# Designing a minibinder against the helical face of PaaJ

The surface this binder covers is mainly one exposed helix of PaaJ, a subunit of bacterial phenylacetate-CoA oxygenase. The helix offers a row of hydrophobic side chains bordered by polar and charged ones, and the 91-residue binder lays a β-sheet across it.

Target sequence: MVTEKEIWQYMEEVADPEIPVISVIDLGVVRKIELIDEQSVNVTITPTYSGCPAMSAISISVRLKLIEKGFKNINVINQLSPSWSTDWMTEEGKQKMKAYGIAPPTKNPSSDALFSDEQNVECPQCGSTDTRLISQFGSTACKAMYQCNSCHEPFDYFKCHH

Starting binder: GPYESELVAKFDKNGNQTKPSENVPNSSVLEAFRLALKKAKELFDPDAEYEVVEIPLERYKGRRLLAVIIYDPYGDEDIFIYDLDTGELYQ

Co-folded model of the target and the binder:
Amino acid sequence: MVTEKEIWQYMEEVADPEIPVISVIDLGVVRKIELIDEQSVNVTITPTYSGCPAMSAISISVRLKLIEKGFKNINVINQLSPSWSTDWMTEEGKQKMKAYGIAPPTKNPSSDALFSDEQNVECPQCGSTDTRLISQFGSTACKAMYQCNSCHEPFDYFKCHH
Amino acid sequence: GPYESELVAKFDKNGNQTKPSENVPNSSVLEAFRLALKKAKELFDPDAEYEVVEIPLERYKGRRLLAVIIYDPYGDEDIFIYDLDTGELYQ
């Protein structure tokens, strides 16, 4: 009989459809797993952004993985509260994202300021913090486009939390 | 679209096929849509909106699959995955 711990491991095999180098576990989208019986499981997910169109794609990928593993009754529950937080990403996920060329989200929140976010976005290519926002809208709704002033490379910043 | 899918057909809330184009789905696709819409009418408010999103026929592990997504009015969704070769729920 499959264990709940093994189902958590299956979720590590489910890639994010927008950033395929990271898993739904790395992104912190999977919140809860309930093994009901040998063939029945509930998985609770929270999207990185309210209204994110990737939510259905993740739900489909989770279902297909669990069907592959022999489950017959699968319920994927979309839970919108509490909202997704950057604290839910794994450090491994952040490092994979950076290696892929996307600046990972910074830890912090500071409600104040116009000021701190500009200072905290590190270029994933060269490590310089001398970077500037080009557009609030990157290749997807969860990303902003930046350019490094040191190495001149453009890159996406993963901004899904705000 | 958040994923690469091919829209095969679109249906209104009464189960009548609406026309996205001149394409005519095969009988297995149409039956999958009808089963999903029947299930939606059992589970959701009759005023609920329905949207169908298909997994492309690029085959998942050699199988042709169709995902039917049904949105309830509160923002939750139910997803049914059908095997197009059998016309039954993919399990």

Every structure and binding outcome here comes from a structure prediction model, not from an experiment.

At the start, binder I55, A67 and I79 meet target I60, while binder Y60, I81 and Y90 meet target L64. Binder E77 hydrogen-bonds to target S56, and binder K61 pairs with target E68. Each trial makes one swap in the current lead, initially the starting design, and is judged against it.

## Trial 1: P2Y

P2Y is predicted to be harmless, with no real gain. In a binder loop, P2 only grazes target P17 and E18. The larger tyrosine rests against P17, but binder I55 loses target I60, so the changes may cancel. Proline stays.

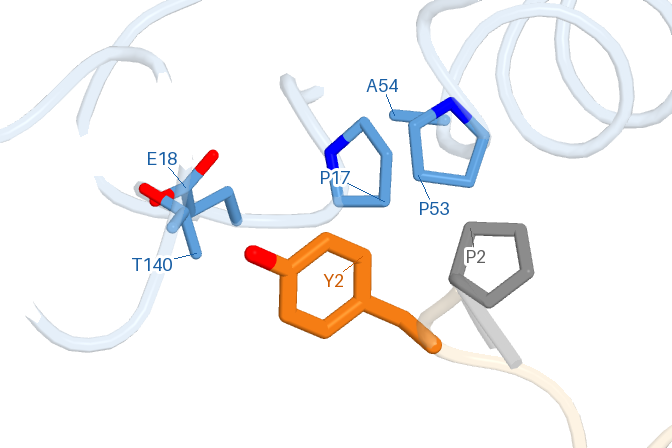
P2Y near target P17 and E18, with the old side chain gray, the new one orange and target residues blue. Throughout, dashed lines are the polar contacts of just the one model drawn; some don't hold up in repeat predictions, and the text doesn't count them.

## Trial 2: I81P

I81P is strongly disfavored by the calculation. Isoleucine on the binder's fourth strand contacts target L64, whereas the proline variant cannot be placed reliably. Proline lacks a backbone NH and probably disturbs the strand.

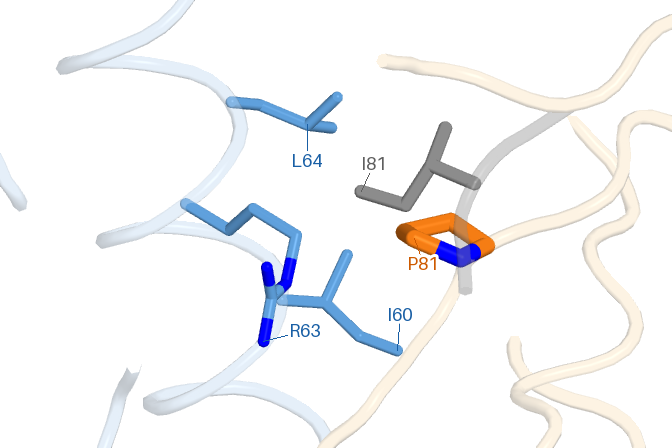
I81P beside target I60, R63 and L64.

## Trial 3: Y60K

With Y60K, the modelled interface deteriorates sharply. The tyrosine, on the second strand, covers target L64 and hydrogen-bonds to target E68. Lysine could in principle pair with that glutamate, yet no dependable binding arrangement emerges, suggesting that the ring matters.

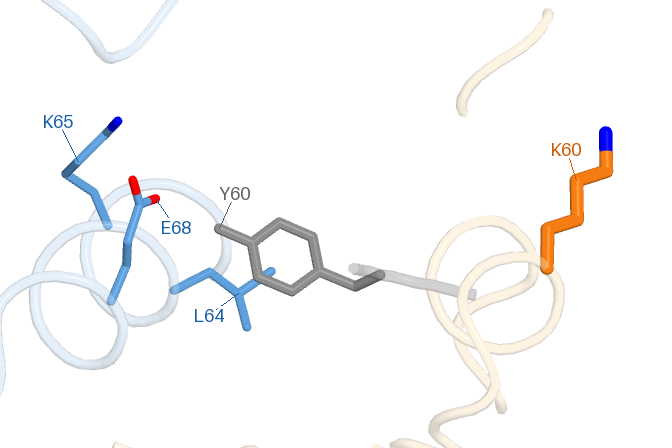
Y60K, overlaid on the earlier design's pose, near target L64, K65 and E68.

## Trial 4: I81L

I81L is predicted to be very harmful. Leucine is as hydrophobic as the isoleucine touching target L64, but the binder's placement becomes uncertain. Since proline also fares badly, this position may need isoleucine's β-branched shape, which suits strands. I81 stays.

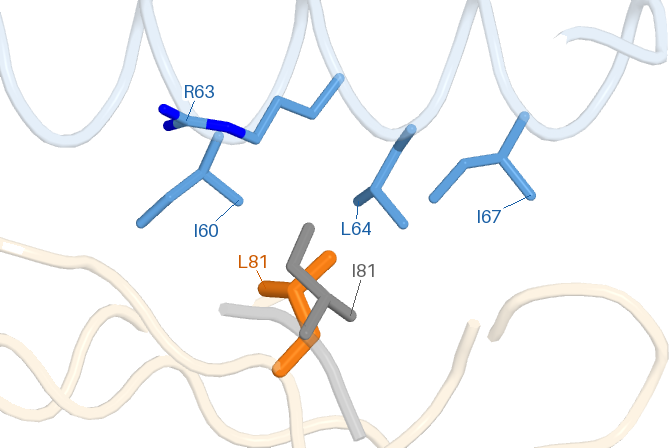
I81L among target I60, R63, L64 and I67.

## Trial 5: I79L

The calculation disfavors I79L. On the fourth strand, I79 sits against target I60 and R63, and with leucine the model finds no convincing way to dock. Moving the side chain's branch point plausibly spoils the fit, so isoleucine remains.

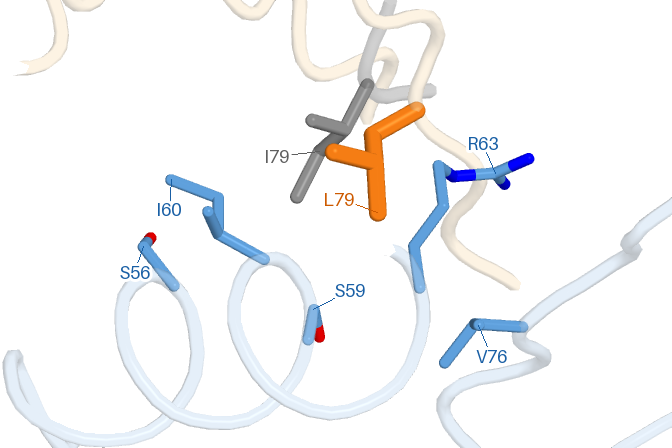
I79L facing target S56, S59, I60 and R63.

## Trial 6: L65N

The modelled interface improves greatly with L65N, which becomes the current lead. Leucine on the third strand hardly reaches target L64, while asparagine settles against it and the binder shifts.

Binder E58 now meets target I60, and the backbone of binder I79 hydrogen-bonds to target R63. Binder Y3, I55 and I81 give up contacts with target A57, I60 and L64, respectively, and binder K61 approaches the like-charged target K65. The gain may owe more to this repositioning than to asparagine's polarity.

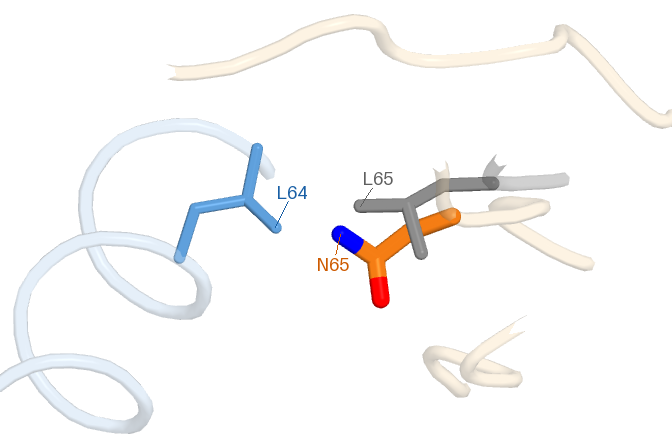
L65N next to target L64.

## Trial 7: Y3S

Y3S is predicted to be helpful and is carried forward. In the shifted arrangement, this loop tyrosine leans on target L64, while serine makes no lasting contact. The contacts do not explain the gain, though removing bulk might ease crowding.

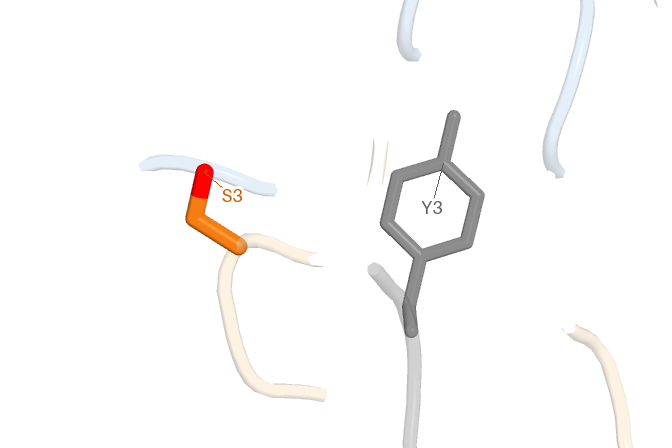
Y3S, with the old binder overlaid on the new pose and no target residue close enough to draw.

## Trial 8: Y90K

Y90K is heavily disfavored by the calculation. The fifth-strand tyrosine now lies against target I67 and K72, and lysine retains only I67. Binder Q91 gains target N73 but loses its backbone hydrogen bond to target R63, and the salt bridge from binder E88 to K72 breaks. Losing the ring while adding positive charge near K72 probably unsettles this edge.

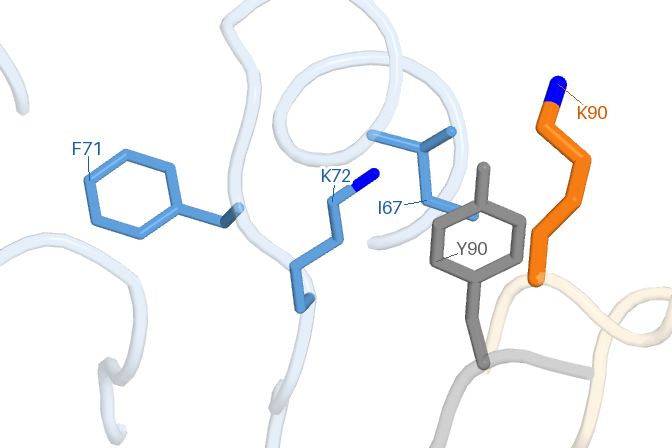
Y90K near target I67, F71 and K72.

## Trial 9: Y60R

Y60R makes the modelled interface deteriorate badly. Arginine keeps tyrosine's contact with target L64 and replaces its hydrogen bond to E68 with a salt bridge, but also comes close to positive target K65. Together with the lysine result, this suggests that a neutral ring suits the spot better than a flexible cation.

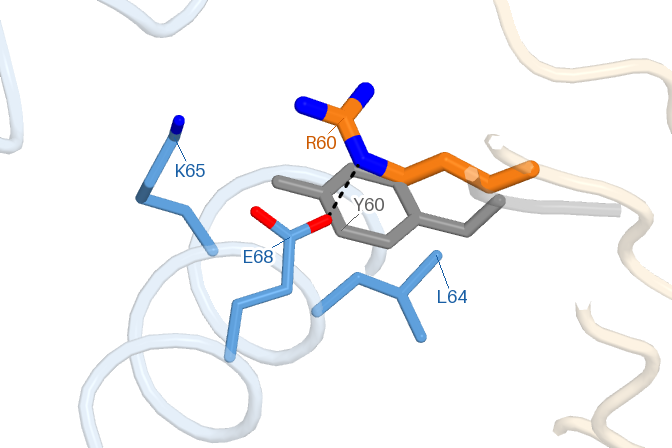
Y60R beside target L64, K65 and E68.

## Trial 10: Y90F

The calculation is essentially indifferent to Y90F. Phenylalanine touches target I67 and K72 just as tyrosine does, so the hydroxyl appears dispensable. The current lead keeps Y90.

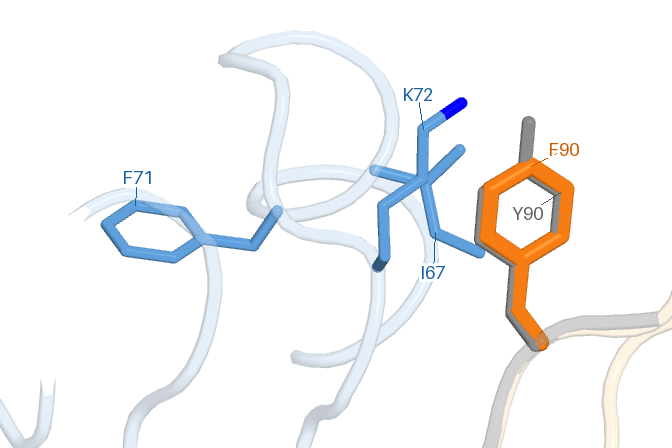
Y90F alongside target I67, F71 and K72.

## Trial 11: N65F

N65F is favored by the calculation and joins Y3S in the current lead. Both asparagine and phenylalanine contact target L64, but a broad nonpolar ring plausibly covers that leucine better than an amide does.

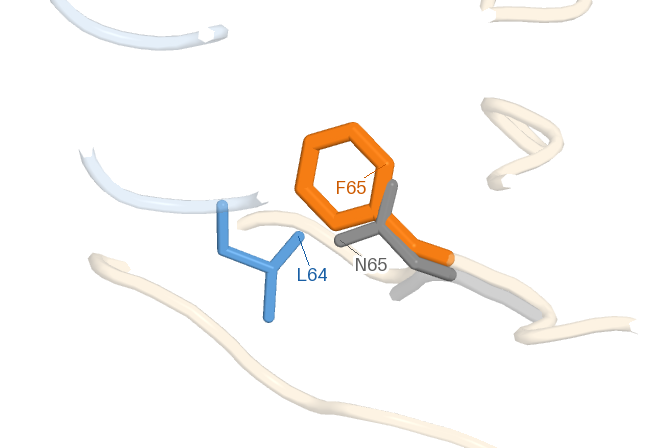
N65F against target L64.

## Trial 12: Y90D

Y90D is predicted to be harmful. Short aspartate loses tyrosine's hold on target I67 and only brushes F71 and K72. As with lysine, the salt bridge from binder E88 and the backbone hydrogen bond from binder Q91 disappear. With both charges disfavored and phenylalanine tolerated, the ring looks like the important feature.

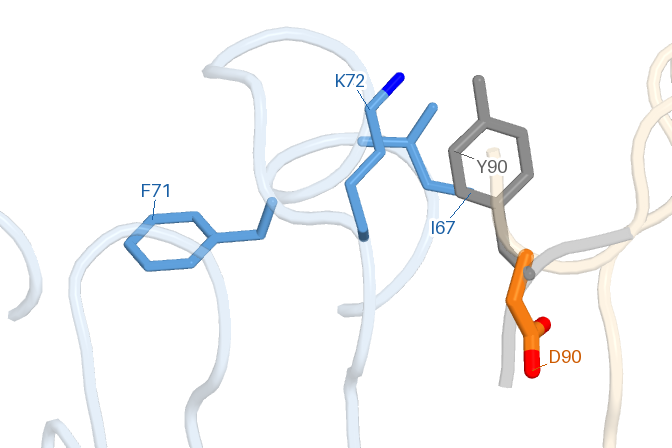
Y90D by target I67, F71 and K72.

## Trial 13: K61I

K61I leaves the modelled interface about as good as before. This loop lysine forms a salt bridge with target E68 but sits near target K65. Isoleucine still touches E68 and removes both attraction and repulsion, which may offset each other. K61 is retained.

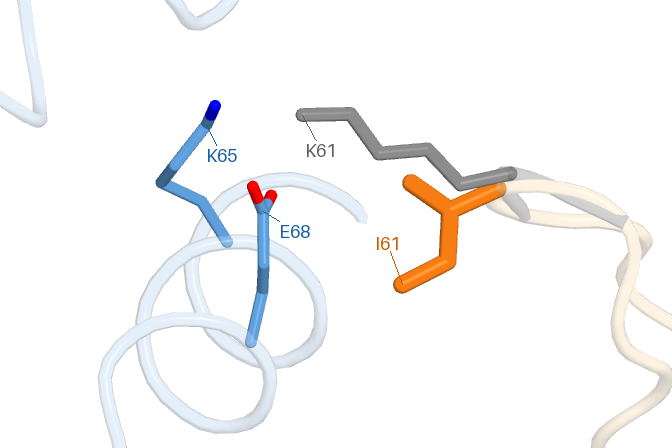
K61I near target K65 and E68.

## Trial 14: E88Q

E88Q comes out as harmless in the prediction, though no better. The fifth-strand glutamate pairs with target K72, which glutamine merely skims. That salt bridge seems to contribute little, so its loss alone is unlikely to explain the results at binder position 90. E88 stays.

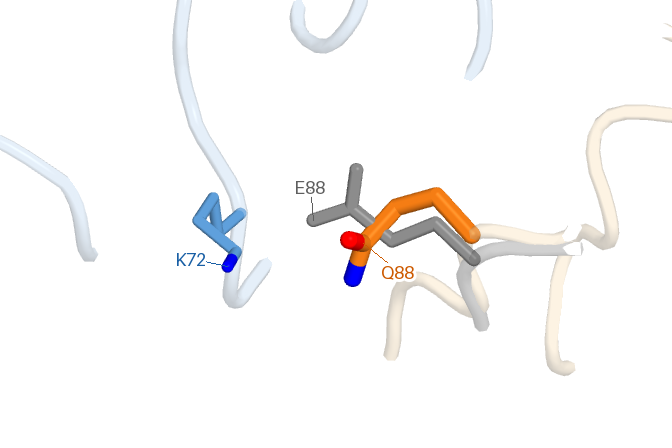
E88Q opposite target K72.

## Trial 15: A67Q

The modelled interface deteriorates with A67Q. Glutamine touches target I60 from the third strand, as alanine does, but its bulk seems to displace its neighbors. Binder E77 loses its hydrogen bond to target S56, and binder I79 loses both I60 and its backbone bond to R63. Binder I81 gains I60 and binder Q91 forms a backbone bond with target I74, apparently without compensating.

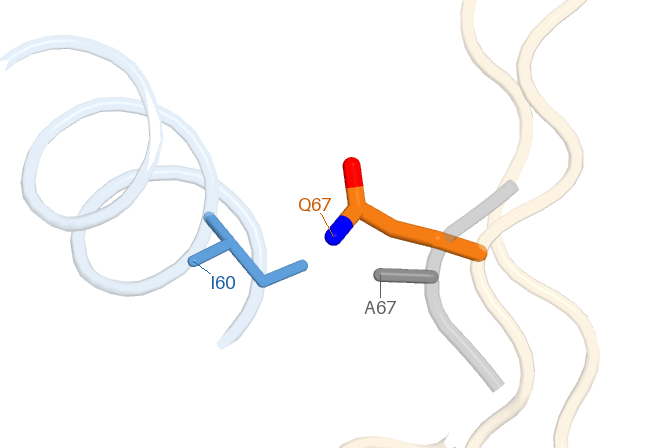
A67Q against target I60.

## Trial 16: F65I

F65I is predicted to be severely harmful. Phenylalanine rests on target L64, but isoleucine scarcely reaches it, even though binder I81 regains that contact. Leucine and isoleucine both fall short where asparagine and phenylalanine make contact, so shape appears to matter more here than hydrophobicity alone.

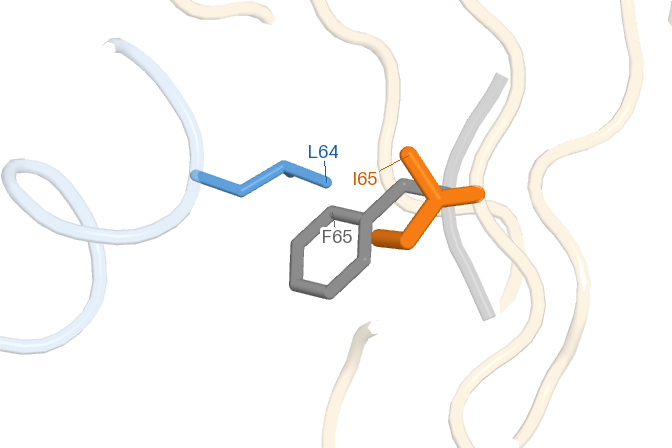
F65I beside target L64.

## The final design

The best design overall carries Y3S + L65F, the latter reached through asparagine. The calculation favors it greatly over the start and models its interface confidently.

Final binder: GPSESELVAKFDKNGNQTKPSENVPNSSVLEAFRLALKKAKELFDPDAEYEVVEIPLERYKGRRFLAVIIYDPYGDEDIFIYDLDTGELYQ

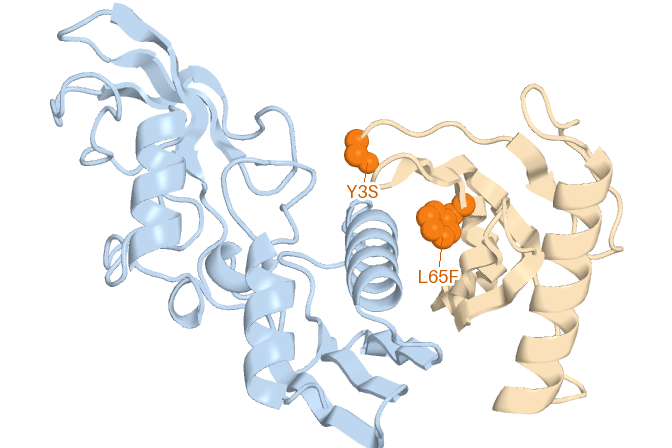
The final complex, with the target pale blue, the binder pale orange and side chains that differ from the start as orange spheres.

## What this target wants

The predictions favor a sheet fitted closely over target I60, R63, L64 and I67. Target L64 is best served by aromatic rings at binder positions 60 and 65, with Y60 also hydrogen-bonding to target E68. Against target I67 and K72, binder position 90 wants another ring, either tyrosine or phenylalanine.

Near target I60, the models prefer a small alanine at binder position 67 and isoleucine at 79. They also prefer isoleucine at 81, which ends up against target R63 and I67, although 79 and 81 are only varied before the binder shifts. At binder position 3, serine is favored over tyrosine.

The swaps to avoid, by these predictions, are positive charge at binder position 60, either charge at 90, leucine or isoleucine at 65, glutamine at 67, leucine at 79 or 81, and proline at 81. The salt bridges from binder K61 and E88 each look optional, so the fit against the helix deserves attention first.